Interviewer: The surface our nanobody covers takes in a helix, a strand and nearby loops of a bacterial DNA polymerase beta domain protein region.

The target is: MSVPTAPEAIPSLFAREVRKRLGAHLKELRLFGSRARGDARVNSDYDMLVIVDARSPEIRATILDIEVDLIARYGVLVTSLVRSEAEWEQRQGTPLALNIEREGRRL

The starting nanobody is: QLQLVESGGGLVQAGGSLRLSCTASGSITQAGWFRQGPGKEREFVAYIIIPRGRTYYADSVKGRFTISRDNAKNTLYLQMNSLKSEDTAVYYCAARHRSIDELSHVWGKGTRVTVSS

This is the structural model for those sequences.
């Protein structure tokens, strides 16, 4: 018995569920890393940037549940970088932020 | 770079047990086991969130397999009981380093499990 094929792209599934669960707390979603660049290997993570109004343990737990559901259901690895708007602004200019701004794809 | 080494695979009769280990070169978080059977795509087996310890299992292994960890040894375990022939596969661990600068999981090279009838 094989693992089910995802009915749509993993980033789209992630984005839909995060929007549904976070509502107005969610400010921005981006795919970044090798999946956004187009040079991913089969084992590469789907790397997501999730920008929220304010971080909380509840928001982190919700996003983690979404990640693990995709991992368990589709056999892929999904990882999120969760930042508030203020935290993301403070991170501008770092190598990671520059890469995400250059190569990231809005979801 | 984080490195992962799996061990504990081997040949076992159906109904038997094995314990797989995955030793990491540093502190890990969010880690799991995947497997690839002959002629099949890789599939999820079990996952654990460290340090909270929340665990997740594929339906095909629930009640038979247990994921656990030893944080002092940076080691992830998969206890596999009541083994069936369909559990025959190469088992891979995947884990994230605790460092905030390493976002993606790293994969081990795998350990082979063969379940004979």
């Amino acid at each position: 018995m094989s693992v089910p094929t995802a009915p749509e792209a993993i980033p789209s599934l992630f984005a839909r569920e995060v929007r549904k669960r976070l509502g107005a707390h969610l400010k921005e979603l981006r795919l970044f890393g090798s999946r956004a660049r187009g040079d991913a290997r089969v084992n590469s993570d789907y790397d997501m940037l999730v920008i929220v109004d304010a971080r909380s343990p509840e928001i982190r737990a919700t996003i983690l549940d979404i990640e693990v559901d995709l991992i368990a259901r589709y056999g892929v690895l999904v990882t999120s970088l969760v930042r508030s708007e203020a935290e993301w602004e403070q991170r501008q200019g770092t190598p990671l932020a520059l890469n995400i701004e250059r190569e990231g794809r809005r979801l | 770079q984080l490195q992962l080494v799996e061990s504990g695979g081997g040949l076992v009769q159906a109904g038997g047990s094995l314990r797989l280990s995955c030793t990491a070169s540093g502190s890990i978080t969010q880690a799991g086991w995947f497997r690839q059977g002959p002629g099949k795509e890789r599939e999820f087996v079990a996952y654990i969130i460290i340090p909270r310890g929340r665990t997740y299992y594929a339906d095909s292994v629930k009640g038979r397999f247990t994921i656990s960890r030893d944080n002092a040894k940076n080691t992830l375990y998969l206890q596999m009981n009541s083994l069936k022939s369909e559990d025959t596969a190469v088992y891979y661990c995947a884990a994230r380093h605790r460092s905030i600068d390493e976002l993606s999981h790293v994969w081990g090279k795998g350990t082979r499990v063969t379940v004979s009838s």

How do they meet?

Designer: Binder F34, F44, Y47, I49 and Y56 cover a hydrophobic patch that includes target L64, V68 and I71 on the helix and L77 in a loop. The binder's CDR3 loop lies over target D45, T79 and L81. Numbering is sequential along each chain, with no antibody scheme. All structures and binding outcomes here are computed predictions, not measurements.

Interviewer: The first round makes I49W/R96L/L103S/H105N, in CDR2 and CDR3. What happens?

Designer: Predicted binding improves, and this becomes the template, the design that further mutations build on. The larger W49 keeps target L64 and also reaches R60. Binder L96 rests on target T79, as the arginine did. S103 gives up the leucine's hydrophobic contacts, and N105 stays against target D45 and L77 without the histidine's hydrogen bonds. The pose shifts too, so no single mutation earns the credit.

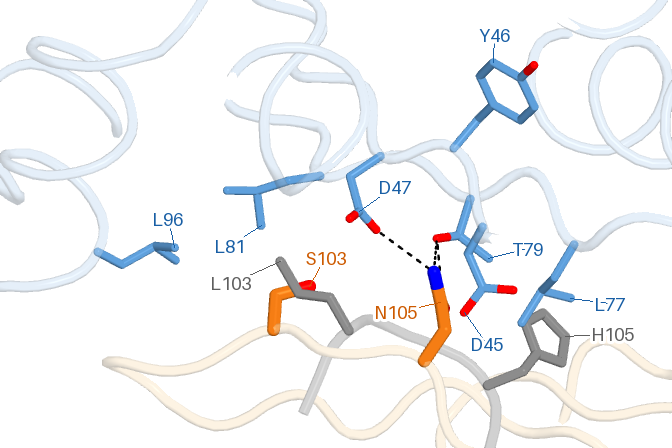
H105N and L103S near target D45, L77 and L81, with old side chains gray, new ones orange and target residues blue. Each close-up shows one of several predicted models, with close polar atoms joined by dashes; the text goes by what most predictions agree on, which may be fewer bonds.

Interviewer: What about Y56I/A94Q/N105I, on the flanks of CDR2 and CDR3?

Designer: Computed binding drops sharply. Binder Y56 lies along target L64, D65 and V68 and hydrogen bonds to D65. Isoleucine cannot make that bond, and in a shifted pose it sits on V68, I71 and A72. I105 loses target L77, which binder position 94 only grazes either way. The template stays.

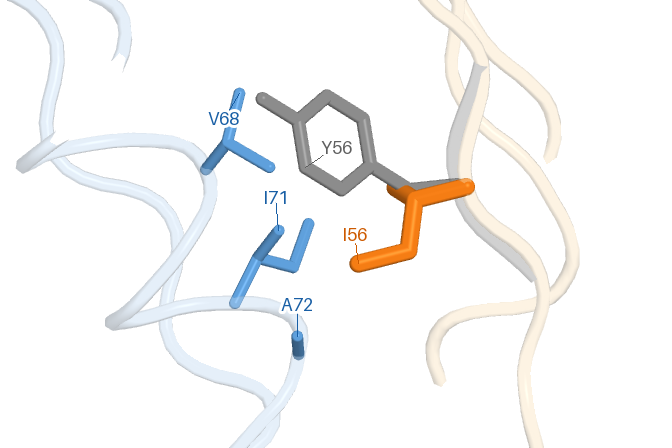
Y56I near target V68, I71 and A72, with the old binder laid onto the new pose.

Interviewer: And W49I/D101E/E102R/N105S?

Designer: It is expected to be a weaker binder. I49 no longer reaches target R60, and E101 loses the aspartate's salt bridge to target R91. S105 hydrogen bonds to target D45 but leaves L77, while binder position 102 has no stable partner before or after. Several losses may add up here.

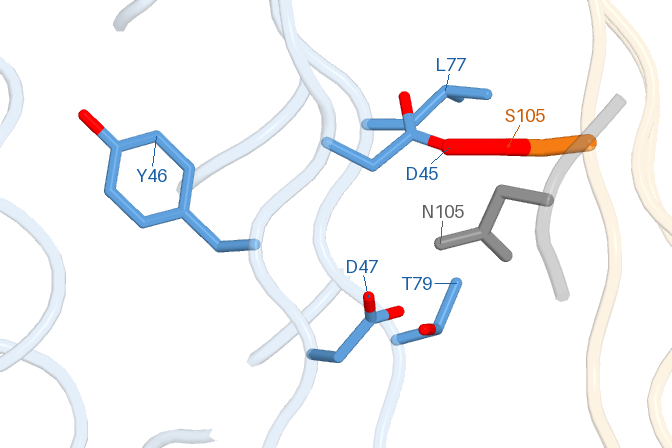
N105S beside target D45, L77 and T79.

Interviewer: What does S104K, in CDR3, do alone?

Designer: Computed binding goes up, and K104 joins the template. Neither the serine nor the lysine touches the target consistently, so the contacts don't explain the gain.

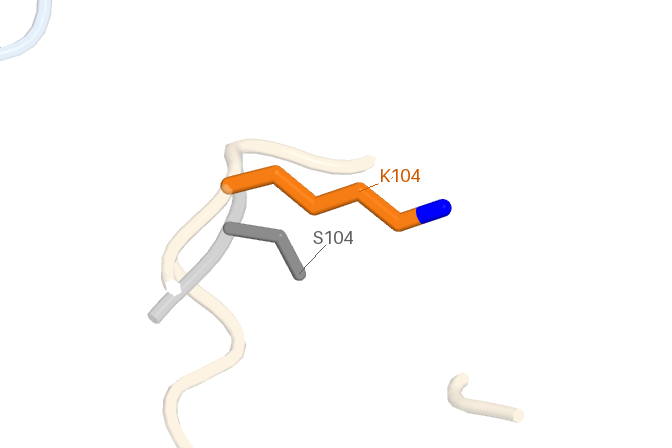
S104K, with no target residue close enough to be drawn.

Interviewer: And next door, S103R?

Designer: Predicted binding is essentially unchanged, so the serine stays. S103 touches target L96, whereas the longer arginine lies on target L81 and hydrogen bonds to the S80 backbone. Binder R98 loses those same contacts, which suggests one arginine simply replaces another. Elsewhere, binder D101 gains a salt bridge to target R91, while binder Q30 loses its bond to target R60.

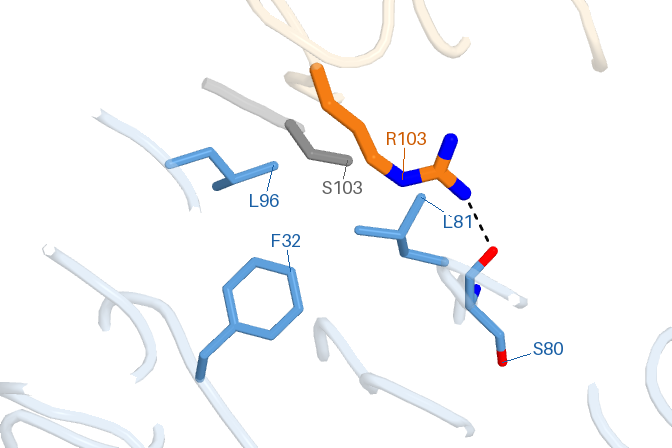
S103R with target F32, S80, L81 and L96.

Interviewer: Q30G/D101E/N105S brings in CDR1. How does it fare?

Designer: The modelled interface deteriorates badly. Glycine has no side chain to keep Q30's hydrogen bond to target R60. S105 bonds to target D45 but gives up the asparagine's contact with L77 and its bond to T79. E101 does form a salt bridge with target R91, apparently too little compensation in this shifted pose.

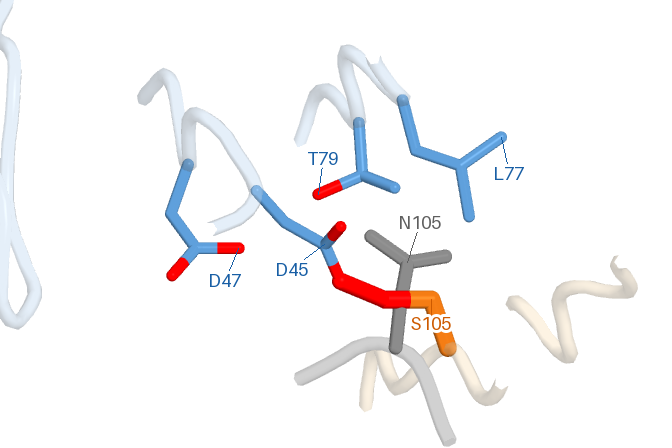
N105S among target D45, D47, L77 and T79.

Interviewer: What comes of T29D/W49V/L96I/I100G, spread over all three CDRs?

Designer: Predicted binding is greatly reduced. The small V49 holds target L64 but loses R60, and as the pose moves, binder Q30, F44 and Y56 also lose contacts on that helix. Binder I96 adds target L77, position 100 only brushes the target, and position 29 has no lasting contact. Poorer coverage of the helix is a plausible cause.

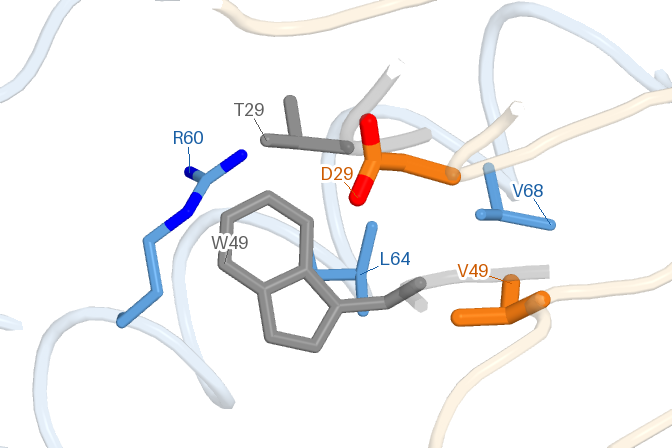
W49V and T29D, with target R60, L64 and V68.

Interviewer: And the combination W49V/I100G/N105G?

Designer: Computed binding goes down. V49 again misses target R60, the pose shifts, and G100 has no steady partner. G105 bonds to target D45 through its backbone, but has no side chain to reach L77 or T79. These rounds hint that bulk at binder position 49 helps, though none isolates it.

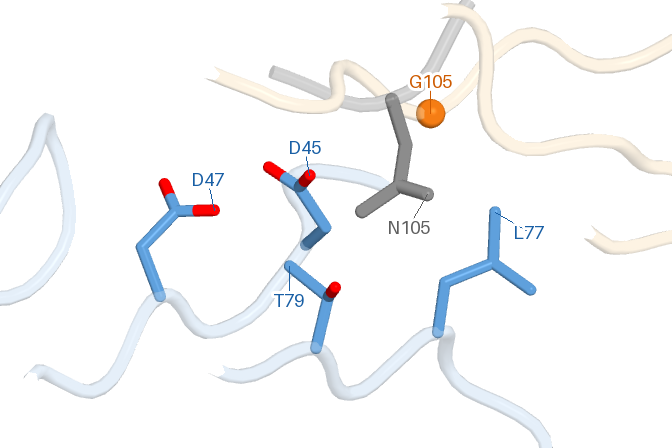
N105G near target D45, D47, L77 and T79.

Interviewer: How about Q30L/W49Y/Y56V?

Designer: This is expected to be a much weaker binder. It cannot be placed reliably on the target, so I can't describe new contacts. The mutations remove the binder groups that hydrogen bond to target R60 and D65, and shrink the ring that covers R60 and L64.

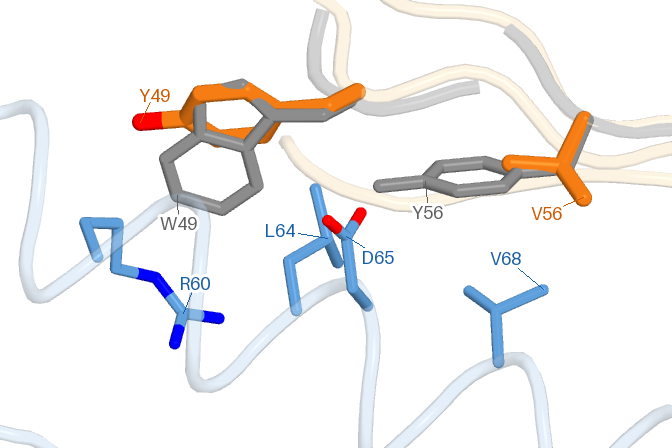
Y56V and W49Y laid onto the earlier design's pose, near target R60, L64, D65 and V68.

Interviewer: Next is Y47W/R52K/R54Y/L96R, mostly in and around CDR2. What is the result?

Designer: Computed binding falls a long way. W47 keeps target L77 but loses V68 and I71, K52 leaves target P57, and the uncharged Y54 cannot keep the salt bridge to target D65. Binder R96 adds a hydrogen bond to target T79, but the losses along the helix probably outweigh it.

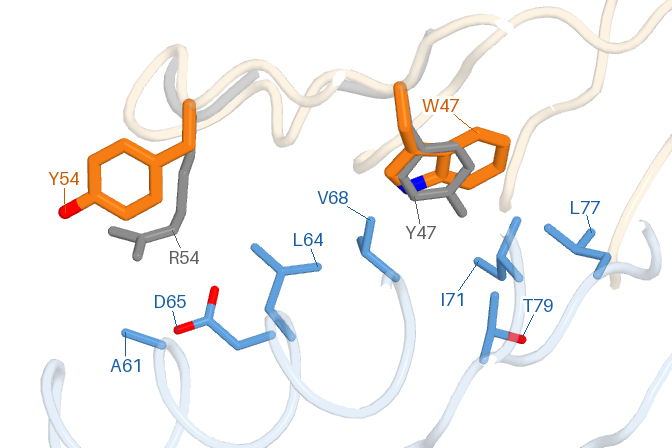
Y47W and R54Y with target L64, D65, V68, I71 and L77.

Interviewer: Back in CDR3, what does D101E/E102R/S103R do?

Designer: The modelled interface improves, and all three enter the template. Where D101 only skims the surface, the longer E101 forms a salt bridge with target R91 and hydrogen bonds to target T94 and the backbone of target L96. R103 again takes up target S80 and L81, while R102 has no steady contact.

S103R alone makes no clear difference, and D101E also appears in variants with reduced predicted binding, so the benefit may depend on the combination.

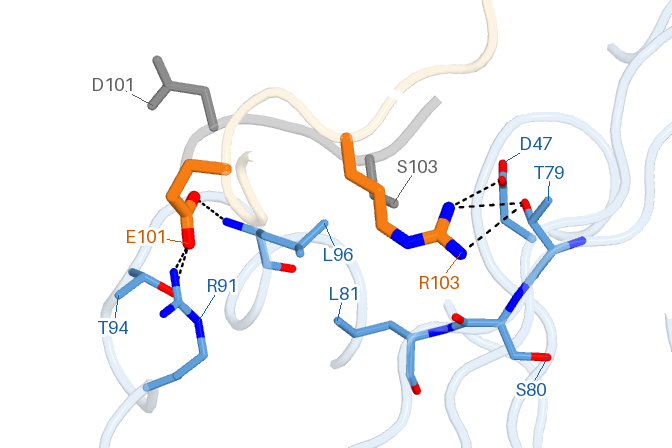
S103R and D101E with target S80, L81, R91, T94 and L96.

Interviewer: From there, R54K/Y56K/L96F?

Designer: Predicted binding is far lower, and no dependable pose emerges. In the template, binder R54 and Y56 both engage target D65 and lie against L64. Lysines offer a positive charge, but lack the flat surfaces of arginine and tyrosine. The bulkier F96 might also fit poorly against target T79.

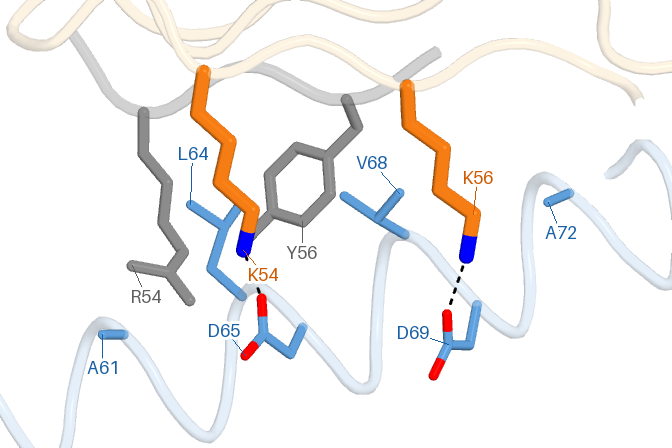
Y56K and R54K near target A61, L64, D65 and V68.

Interviewer: What of Y47R/Y56T/I100V?

Designer: The modelled interface deteriorates severely, with no trustworthy placement. Two binder rings that cover target V68 and its neighbours give way to a charged side chain and a short one. The binder's I100, which now rests on target L81, R83 and R91, is trimmed as well, so the blame can't be divided.

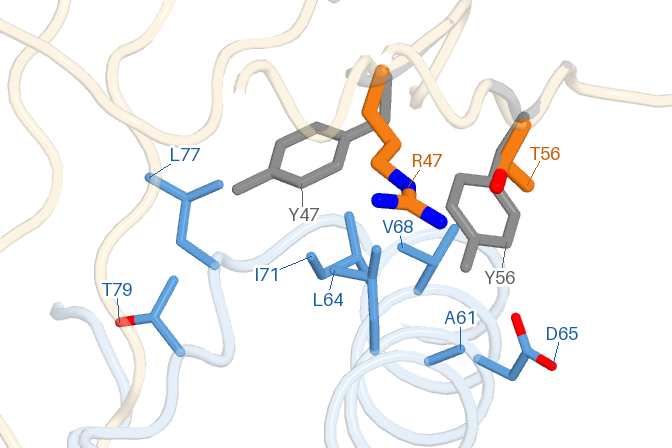
Y56T and Y47R laid onto the earlier design's pose, near target L64, D65, V68 and I71.

Interviewer: And Y47A by itself?

Designer: That is expected to be a far weaker binder, and its pose is uncertain. Binder Y47 covers target V68 and I71, which alanine's methyl group is probably too small to do. As the only mutation, it shows that the prediction depends heavily on this side chain.

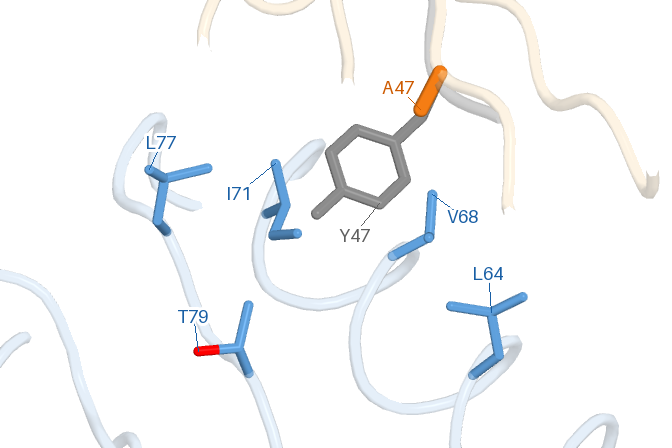
Y47A laid onto the earlier design's pose, near target V68, I71 and L77.

Interviewer: What does Y56L give?

Designer: Computed binding plunges, again without a reliable pose. Binder Y56 lies on target L64 and V68 and hydrogen bonds to both the side chain and backbone of D65. Leucine has neither ring nor hydroxyl, so hydrophobicity alone seems insufficient, in keeping with the other replacements at this position.

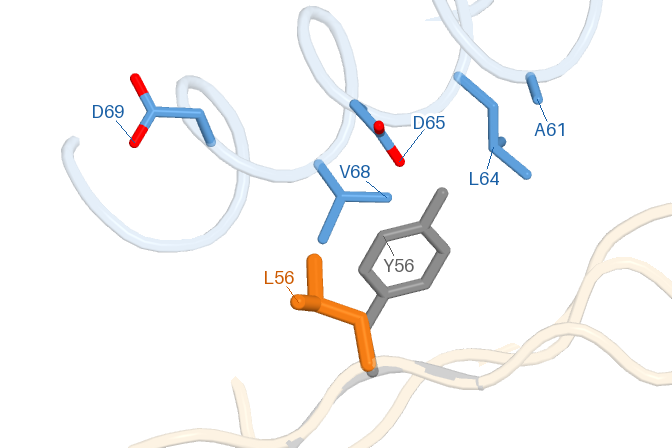
Y56L laid onto the earlier design's pose, near target L64, D65 and V68.

Interviewer: And R54S, in CDR2?

Designer: Predicted binding is reduced, so the template keeps its arginine. Serine loses the salt bridge to target D65 and the contacts with A61 and L64. Binder Y56 also loses part of its hold on D65, and binder Y47 slips from target V68 to L77, so R54 may help seat both tyrosines.

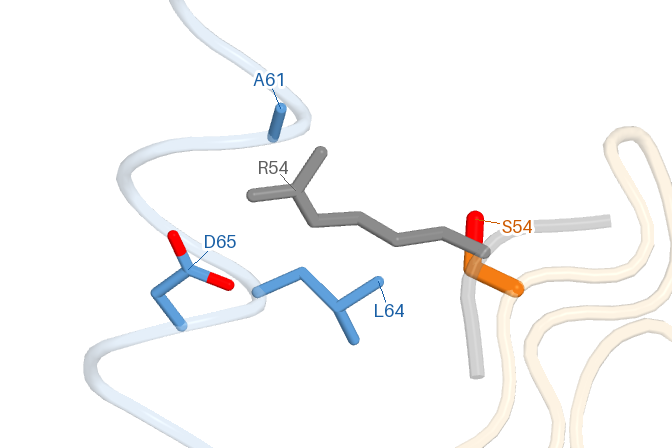
R54S beside target A61, L64 and D65.

Interviewer: Which design is best overall?

Designer: The template from round eleven, carrying I49W/R96L/D101E/E102R/L103R/S104K/H105N relative to the start. It is expected to be a much stronger binder than the starting nanobody, and its interface is modelled with confidence.

Its sequence is: QLQLVESGGGLVQAGGSLRLSCTASGSITQAGWFRQGPGKEREFVAYIWIPRGRTYYADSVKGRFTISRDNAKNTLYLQMNSLKSEDTAVYYCAALHRSIERRKNVWGKGTRVTVSS

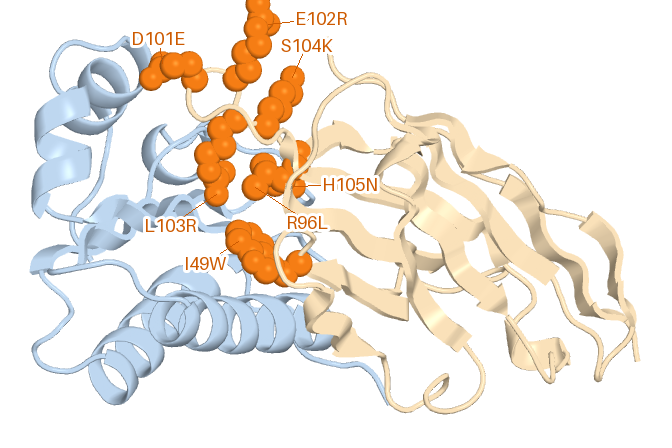
The whole final complex, with the target pale blue, the binder pale orange and side chains that differ from the start as orange spheres.

Interviewer: So what does this target want from a binder?

Designer: The predictions favor aromatic cover over target L64, V68 and I71, with polar partners for D65. The clearest evidence is for tyrosines at binder positions 47 and 56, followed by arginine at 54. Tryptophan at 49, reaching target R60, looks useful but is never changed alone. Binder F34, F44 and W107 complete the hydrophobic face and are never varied.

In CDR3, the predictions favor lysine at 104, for unclear reasons, and the trio E101, R102 and R103, with the glutamate facing target R91 and R103 on the target's strand. Asparagine at 105 appears to suit target D45, L77 and T79, though that evidence comes only from combined mutations. The predictions argue against replacing either tyrosine, even with another hydrophobic residue, against removing the salt bridge to target D65, and, more tentatively, against shrinking binder positions 49 and 105.